Scientist: The target is a FaeA/PapI family transcriptional regulator from Streptomyces: MIPSDTRLALIDRATDLVGSHRISPTVLTAFVRHLRRCDLDVREWHLTDDFAASAGMTHYQARPALAQLVHTGLVERTAIQRRINRQDRRLIAYRLAPHDAQEGAGQ

The starting minibinder is: PSEEEREREEAFERLRRRIERKIKEFKADFEEEAKDKGSKKKKKRVKEIKDLIEAFEDFFADAIKEHRKRLQ

Co-folded model of the target and the binder:
């Protein structure tokens, strides 16, 4: 389980990135919406369409938004393999960047 | 409540107010910029900041409710 102050810390960092023009206000909106809907207890991998749905945007809009979030270190990107219609396919998946849930510093 | 719980609550509220202040500043800056832009660009900027404020309000409403459950 990720504590509420950890979510706020991620949001605060993302807000600074808007102020420094590293991400757009639209990308920040998408990130905040995604964080509301994520189960942060289980750092799940999400496809682009999963992020688009939670953020309320199209697949086309989600791709550059996720690229900004990965570039700034808020989101982690990987390739996964999934068998779809008898074919192995490589899909790109995303999740929130790693956090230290066991460290007691500041607690 | 324990001293640790009090400090955690104060840290939560301090961070919340800091973020809200940043959003108010963004809103003011965008509205000032929009006065100098054409009508179409002004509407897009206003919508962007409105959507952002709504997303934060929804997020904080959830976060406050979750925080209060932990105190019960």
């Amino acid at each position: 389980m990720i504590p509420s102050d950890t979510r706020l810390a991620l949001i605060d960092r993302a807000t600074d990135l808007v102020g420094s023009h590293r991400i757009s206000p639209t990308v920040l909106t998408a990130f905040v919406r995604h964080l509301r809907r994520c189960d942060l207890d289980v750092r799940e991998w999400h496809l682009t369409d999963d992020f688009a749905a939670s953020a309320g945007m199209t697949h086309y809009q989600a791709r550059p938004a996720l690229a900004q979030l990965v570039h700034t270190g808020l989101v982690e990107r990987t390739a996964i393999q999934r068998r779809i219609n008898r074919q192995d396919r490589r899909l790109i998946a995303y999740r929130l960047a790693p956090h230290d849930a066991q460290e007691g510093a500041g607690q | 409540p324990s001293e640790e719980e009090r400090e955690r609550e104060e840290a939560f509220e301090r961070l919340r107010r800091r973020i809200e202040r940043k959003i108010k500043e963004f809103k003011a800056d965008f509205e000032e910029e929009a006065k100098d832009k054409g009508s179409k660009k002004k509407k897009k900027r206003v919508k962007e900041i409105k959507d952002l404020i709504e997303a934060f309000e929804d997020f904080f409403a959830d976060a406050i409710k979750e925080h209060r459950k932990r105190l019960q």

Colleague: All structures and outcomes here are computed predictions, judged at the binding interface, rather than measurements.

Scientist: What does I19T/F26L do to the binder?

Colleague: Computed binding goes up, and this variant becomes the parent sequence. In the binder's first helix, I19 lay against target I11 and D12, whereas the smaller, polar T19 hydrogen-bonds to target T15. L26 keeps phenylalanine's contact with target V18. The binder repositions, and its K22 loses salt bridges to target D12 and D16. The new hydrogen bond may help, but neither mutation is tested alone.

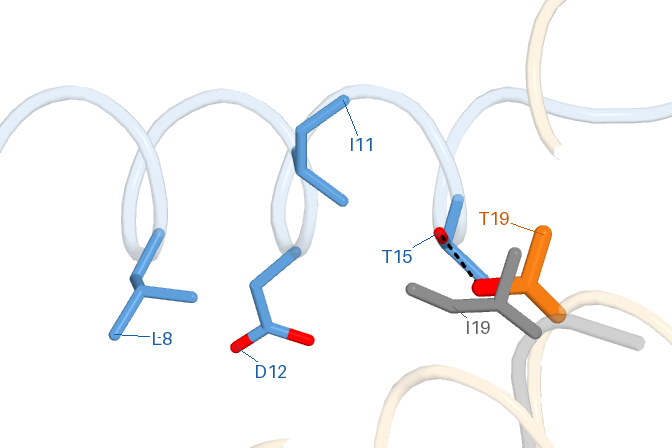
I19T near target L8, I11, D12 and T15, with the old side chain gray, the new one orange and target residues blue. Dashes in these pictures mark polar contacts in a single prediction; the discussion ignores those that don't recur across predictions.

Scientist: How about E9R/R70M?

Colleague: It ranks about the same, so the parent stays. Binder E9 only grazed target I2, and R70, at the end of the second helix, rested on target M1. Neither replacement holds a steady contact, suggesting that these peripheral interactions matter little.

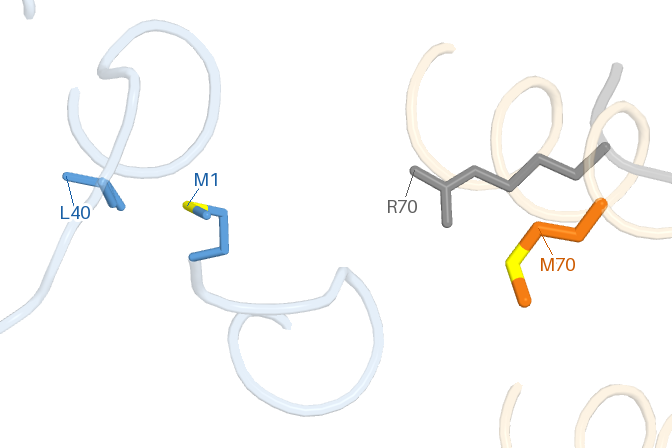
R70M with target M1 and L40.

Scientist: And A63E/R70N?

Colleague: This variant is expected to be a weaker binder. In the second helix, A63 touched target P3, while E63 forms a salt bridge with target R7. N70 lets go of target M1. The binder also moves, breaking the hydrogen bond from its T19 to target T15, so the new charge pair may come at a cost elsewhere.

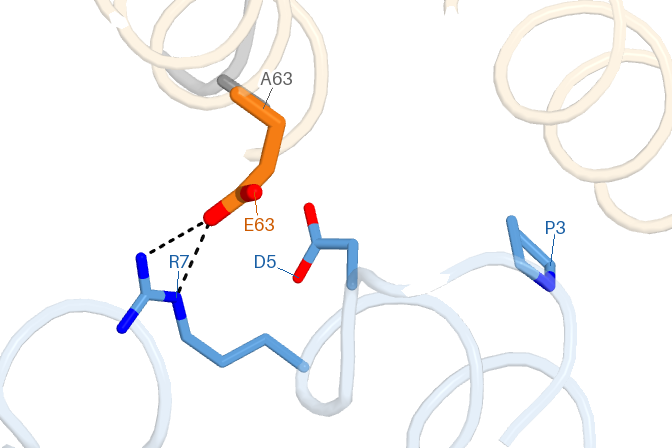
A63E beside target P3, D5 and R7.

Scientist: What happens with F56Y/F59Y?

Colleague: Computed binding goes down. In the second helix, F56 sat among target I11, A14, V18 and V32, and F59 against target I11, L35 and R36. Y56 now hydrogen-bonds to target T15, and Y59 to the backbone of target S4 and L8, with the binder displaced. The added hydroxyls find partners, but perhaps disturb a snug fit on this largely hydrophobic surface.

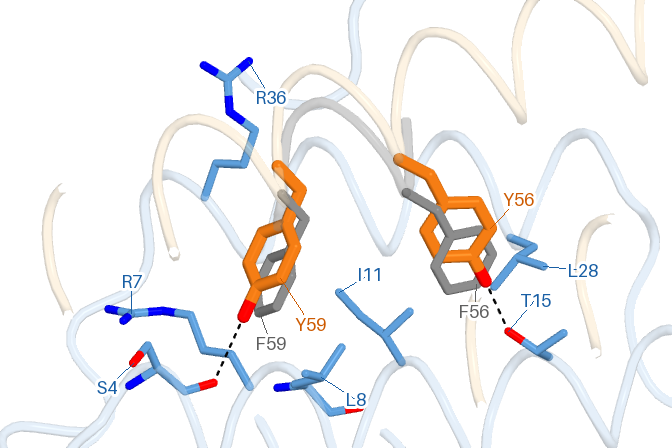
F56Y and F59Y among target S4, R7, L8, I11, T15, L28 and R36.

Scientist: What comes of K22W/D51I?

Colleague: It ranks lower than the parent. Binder K22 touched target T15 and V18, and tryptophan keeps only T15. Position 51 skims target T29 and R33 either way. The binder resettles, pulling its L15 off target I11 and D12, possibly to accommodate the bulky ring.

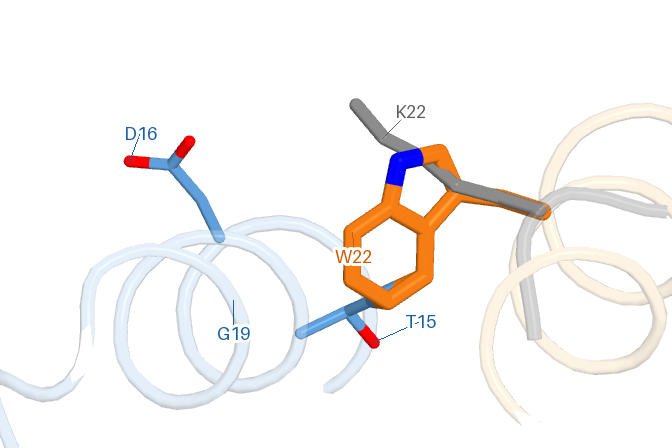
K22W near target T15, D16 and G19, with the old binder laid onto the new pose.

Scientist: How does L52V/R70Y fare?

Colleague: The prediction is a weaker binder. L52, in the second helix, spanned target V18, P25, L28 and T29. The shorter valine retains L28 and T29 but misses the others, and Y70 only brushes target M1. Since position 70 changed earlier with little effect, leucine's lost reach is the likelier cause.

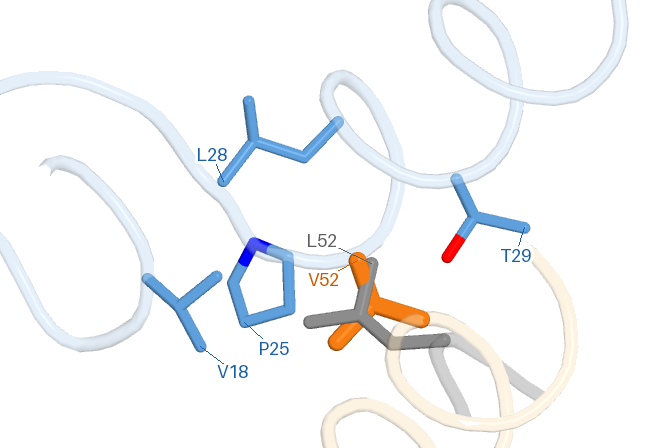
L52V with target V18, P25, L28 and T29.

Scientist: What about K22R/D62G?

Colleague: Computed binding drops. Arginine at binder position 22 stays against target T15 and adds hydrogen bonds to the backbone of target T15 and V18. Glycine, however, gives up the salt bridge from binder D62 to target R36. That loss, or glycine's tendency to loosen a helix, could outweigh the new bonds.

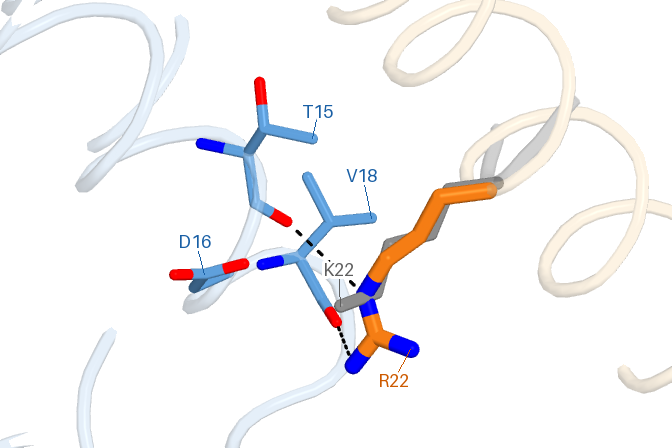
K22R near target T15, D16 and V18.

Scientist: And L15F/E66D?

Colleague: That variant ranks lower. In the first helix, L15 met target I11 and D12, whereas phenylalanine meets target L8 and I11. D66 loses glutamate's faint contact with target M1. Binder R18 and T19 both come away from target T15, so the ring may be disrupting its neighbours' fit.

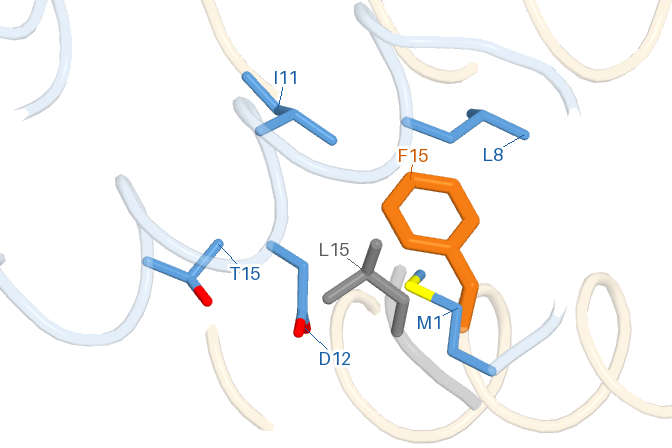
L15F with target M1, L8, I11, D12 and T15.

Scientist: What does F59A/D62H give?

Colleague: It is expected to be a stronger binder and becomes the parent sequence. Alanine keeps F59's contact with target I11 but relinquishes target L35 and R36. H62 stays against target R36, with a hydrogen bond in place of aspartate's salt bridge.

The binder settles differently, bringing its F12 onto target S4 and D5 and its L15 onto target L8. In this arrangement, binder T19 hydrogen-bonds to target D12, and binder K22 forms salt bridges with target D12 and D16. Removing the ring may permit the new fit, though the mutations' effects cannot be separated.

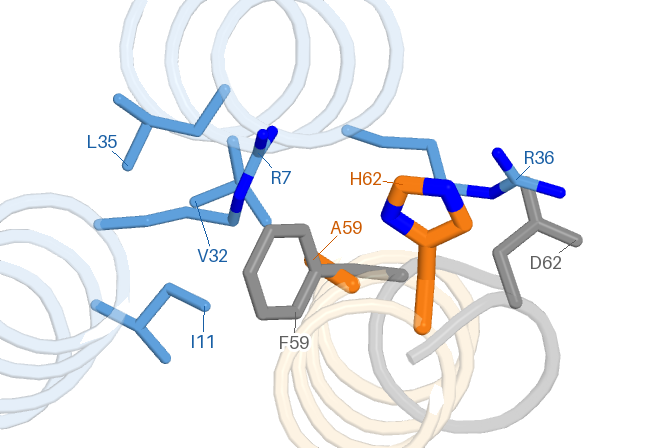
F59A and D62H near target R7, I11, V32, L35 and R36.

Scientist: How does L26K/A63T compare with that?

Colleague: Computed binding is essentially unchanged, and the parent is kept. Binder K26 touches target T15 and V18 just as leucine did, presumably through its long carbon chain. Binder T63 retains alanine's contact with target R7 and adds target S4 and L8, without evident benefit.

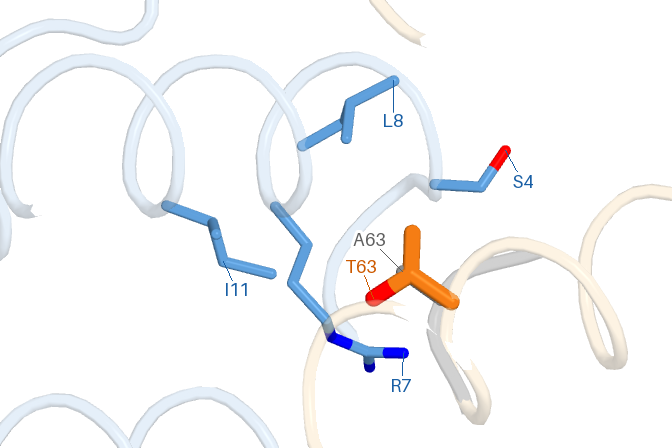
A63T beside target S4, R7, L8 and I11.

Scientist: What about L15H/H67F?

Colleague: The variant ranks lower. Binder L15 covered target L8, A9 and D12, but histidine misses D12, and binder T19 loses its hydrogen bond to that aspartate. Near the end of the second helix, F67 still touches target S4 but lacks the polar atoms for H67's hydrogen bond to it. Either loss could matter.

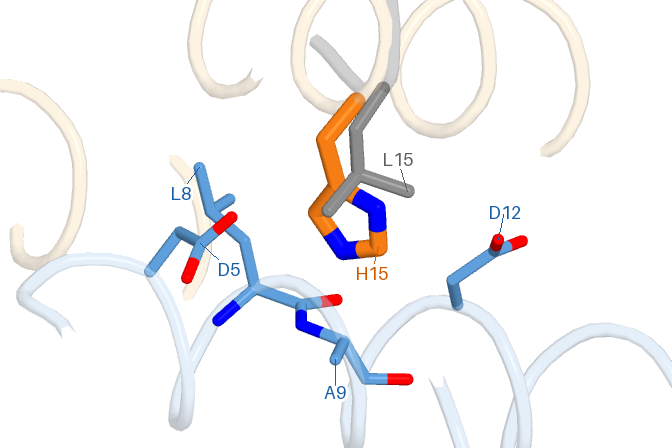
L15H with target D5, L8, A9 and D12.

Scientist: And K22Y/H67L?

Colleague: It ranks far lower, and the prediction cannot place the binder reliably, so its contacts are unknown. Tyrosine lacks the charge that paired binder K22 with target D12 and D16, and leucine cannot reproduce binder H67's hydrogen bond to target S4. Losing both anchors is a plausible explanation.

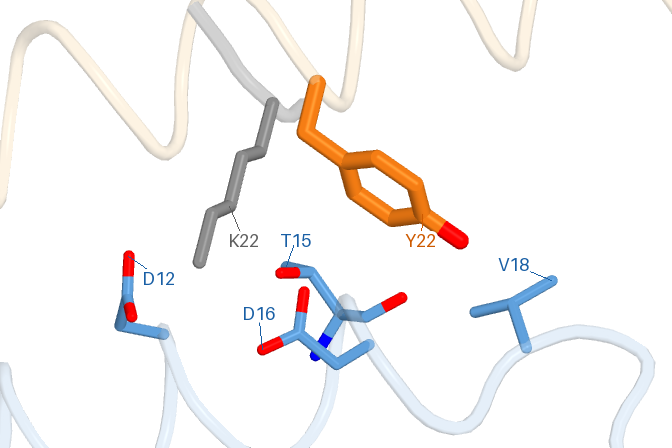
K22Y near target D12, T15, D16 and V18, with the variant laid onto the earlier design's pose.

Scientist: What happens with L15V/E48K?

Colleague: Computed binding holds about level, so the parent stands. Binder V15 keeps target L8 and D12, dropping A9, which suggests that a smaller aliphatic side chain suffices here. Binder position 48 only skirts target P25, T26 and T29 with either charge.

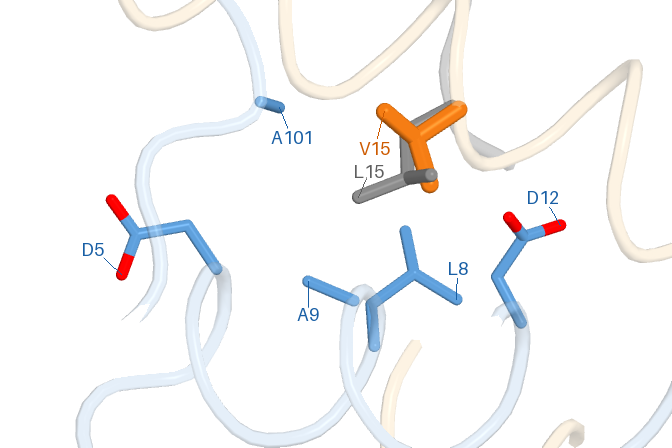
L15V with target D5, L8, A9 and D12.

Scientist: How does K22F/A63Y do?

Colleague: It is expected to bind more weakly. Binder F22 touches target T15 and L28 but forfeits lysine's salt bridges to target D12 and D16. Binder Y63 extends beyond alanine's contact with target R7 to reach target I11 and hydrogen-bond to the backbone of target R36. Binder T19 also leaves target D12, so the gains apparently fail to offset the losses around the acidic patch.

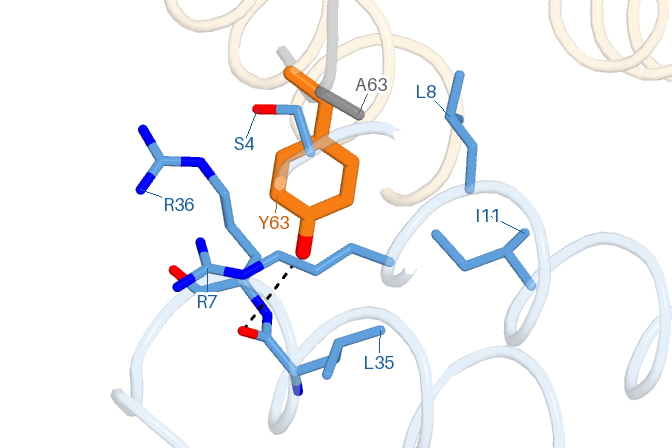
A63Y among target S4, R7, L8, I11, L35 and R36.

Scientist: What of R18L/F56W?

Colleague: Computed binding falls sharply. Binder R18 had a salt bridge to target D12, while leucine finds no lasting partner. Binder W56 leaves phenylalanine's place against target A14, T15, V18 and V32, lying instead on target L8, I11 and D12. The binder shifts, and its F12 loses target S4, D5 and L8. Both the missing charge and an oversized ring may contribute.

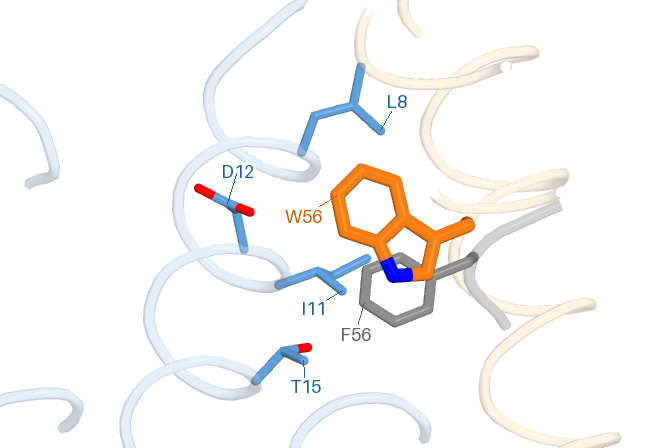
F56W near target L8, I11, D12 and T15, with the old binder laid onto the new pose.

Scientist: And R18E/L26D?

Colleague: A much weaker binder is predicted, with no dependable placement on the target. From chemistry alone, binder E18 would repel target D12, which arginine attracted. Binder D26 would put a short, charged side chain where leucine covered target T15 and V18, without the carbon chain that lysine offered.

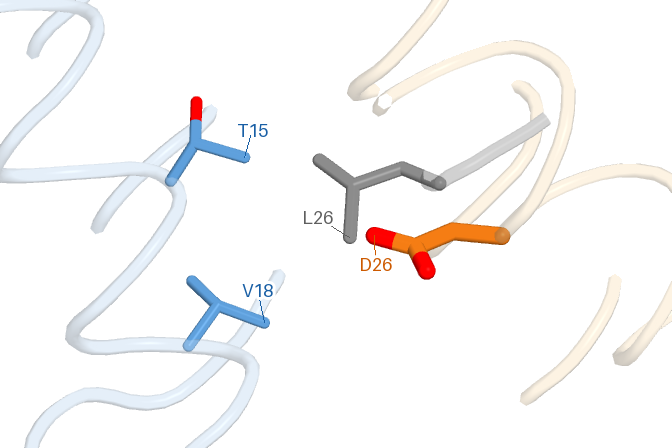
L26D beside target T15 and V18.

Scientist: What does L15W/T19Y do?

Colleague: It ranks far below the parent. Of leucine's partners, binder W15 keeps target L8 and loses A9 and D12. Binder Y19 touches target L8 and I11 but gives up threonine's hydrogen bond to target D12. Binder F12 also lifts off target S4, D5 and L8. Large rings a helical turn apart probably crowd this face.

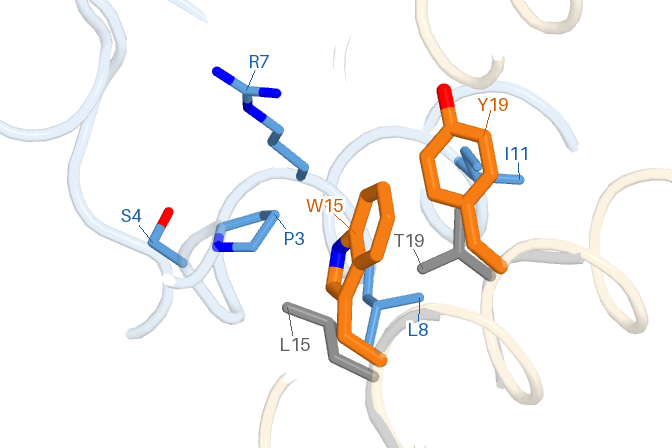
L15W and T19Y near target P3, S4, R7, L8 and I11, with the old binder laid onto the new pose.

Scientist: Which design comes out best overall?

Colleague: The one carrying I19T/F26L/F59A/D62H, which ranks far higher than the start and has a confidently predicted interface. Its sequence is: PSEEEREREEAFERLRRRTERKIKELKADFEEEAKDKGSKKKKKRVKEIKDLIEAFEDAFAHAIKEHRKRLQ

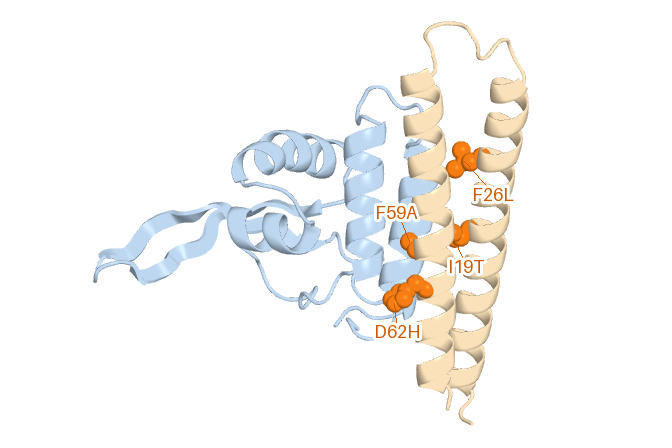
The final complex, with the target pale blue, the binder pale orange and side chains that differ from the start as orange spheres.

Scientist: So what does this target want from a binder?

Colleague: Since mutations came in pairs, the preferences at individual positions are inferences. On the binder's first helix, the predictions favor R18 and K22 facing the target's acidic D12 and D16, with a small hydrogen-bonding T19 between them. Position 15 suits leucine or valine against target L8, which binder F12 also covers. Position 26 suits leucine or lysine, whose carbon chains rest on target V18.

On the second helix, they favor L52 and F56 across the hydrophobic surface formed by target I11, A14, V18, L28 and V32. Alanine at 59 works together with H62, which joins binder D58 in engaging target R36. Position 63 suits alanine or threonine, and H67 supplies a hydrogen bond to target S4. Binder positions 9, 48 and 70 appear less important.

The predictions disfavor rings at binder positions 15, 19 and 22, enlarging F56, shortening L52, glycine at 62, acidic side chains at 18, 26 or 63, and nonpolar replacements for R18 or H67. Above all, they argue against gaining a local contact at the expense of the polar network around target D12 and D16.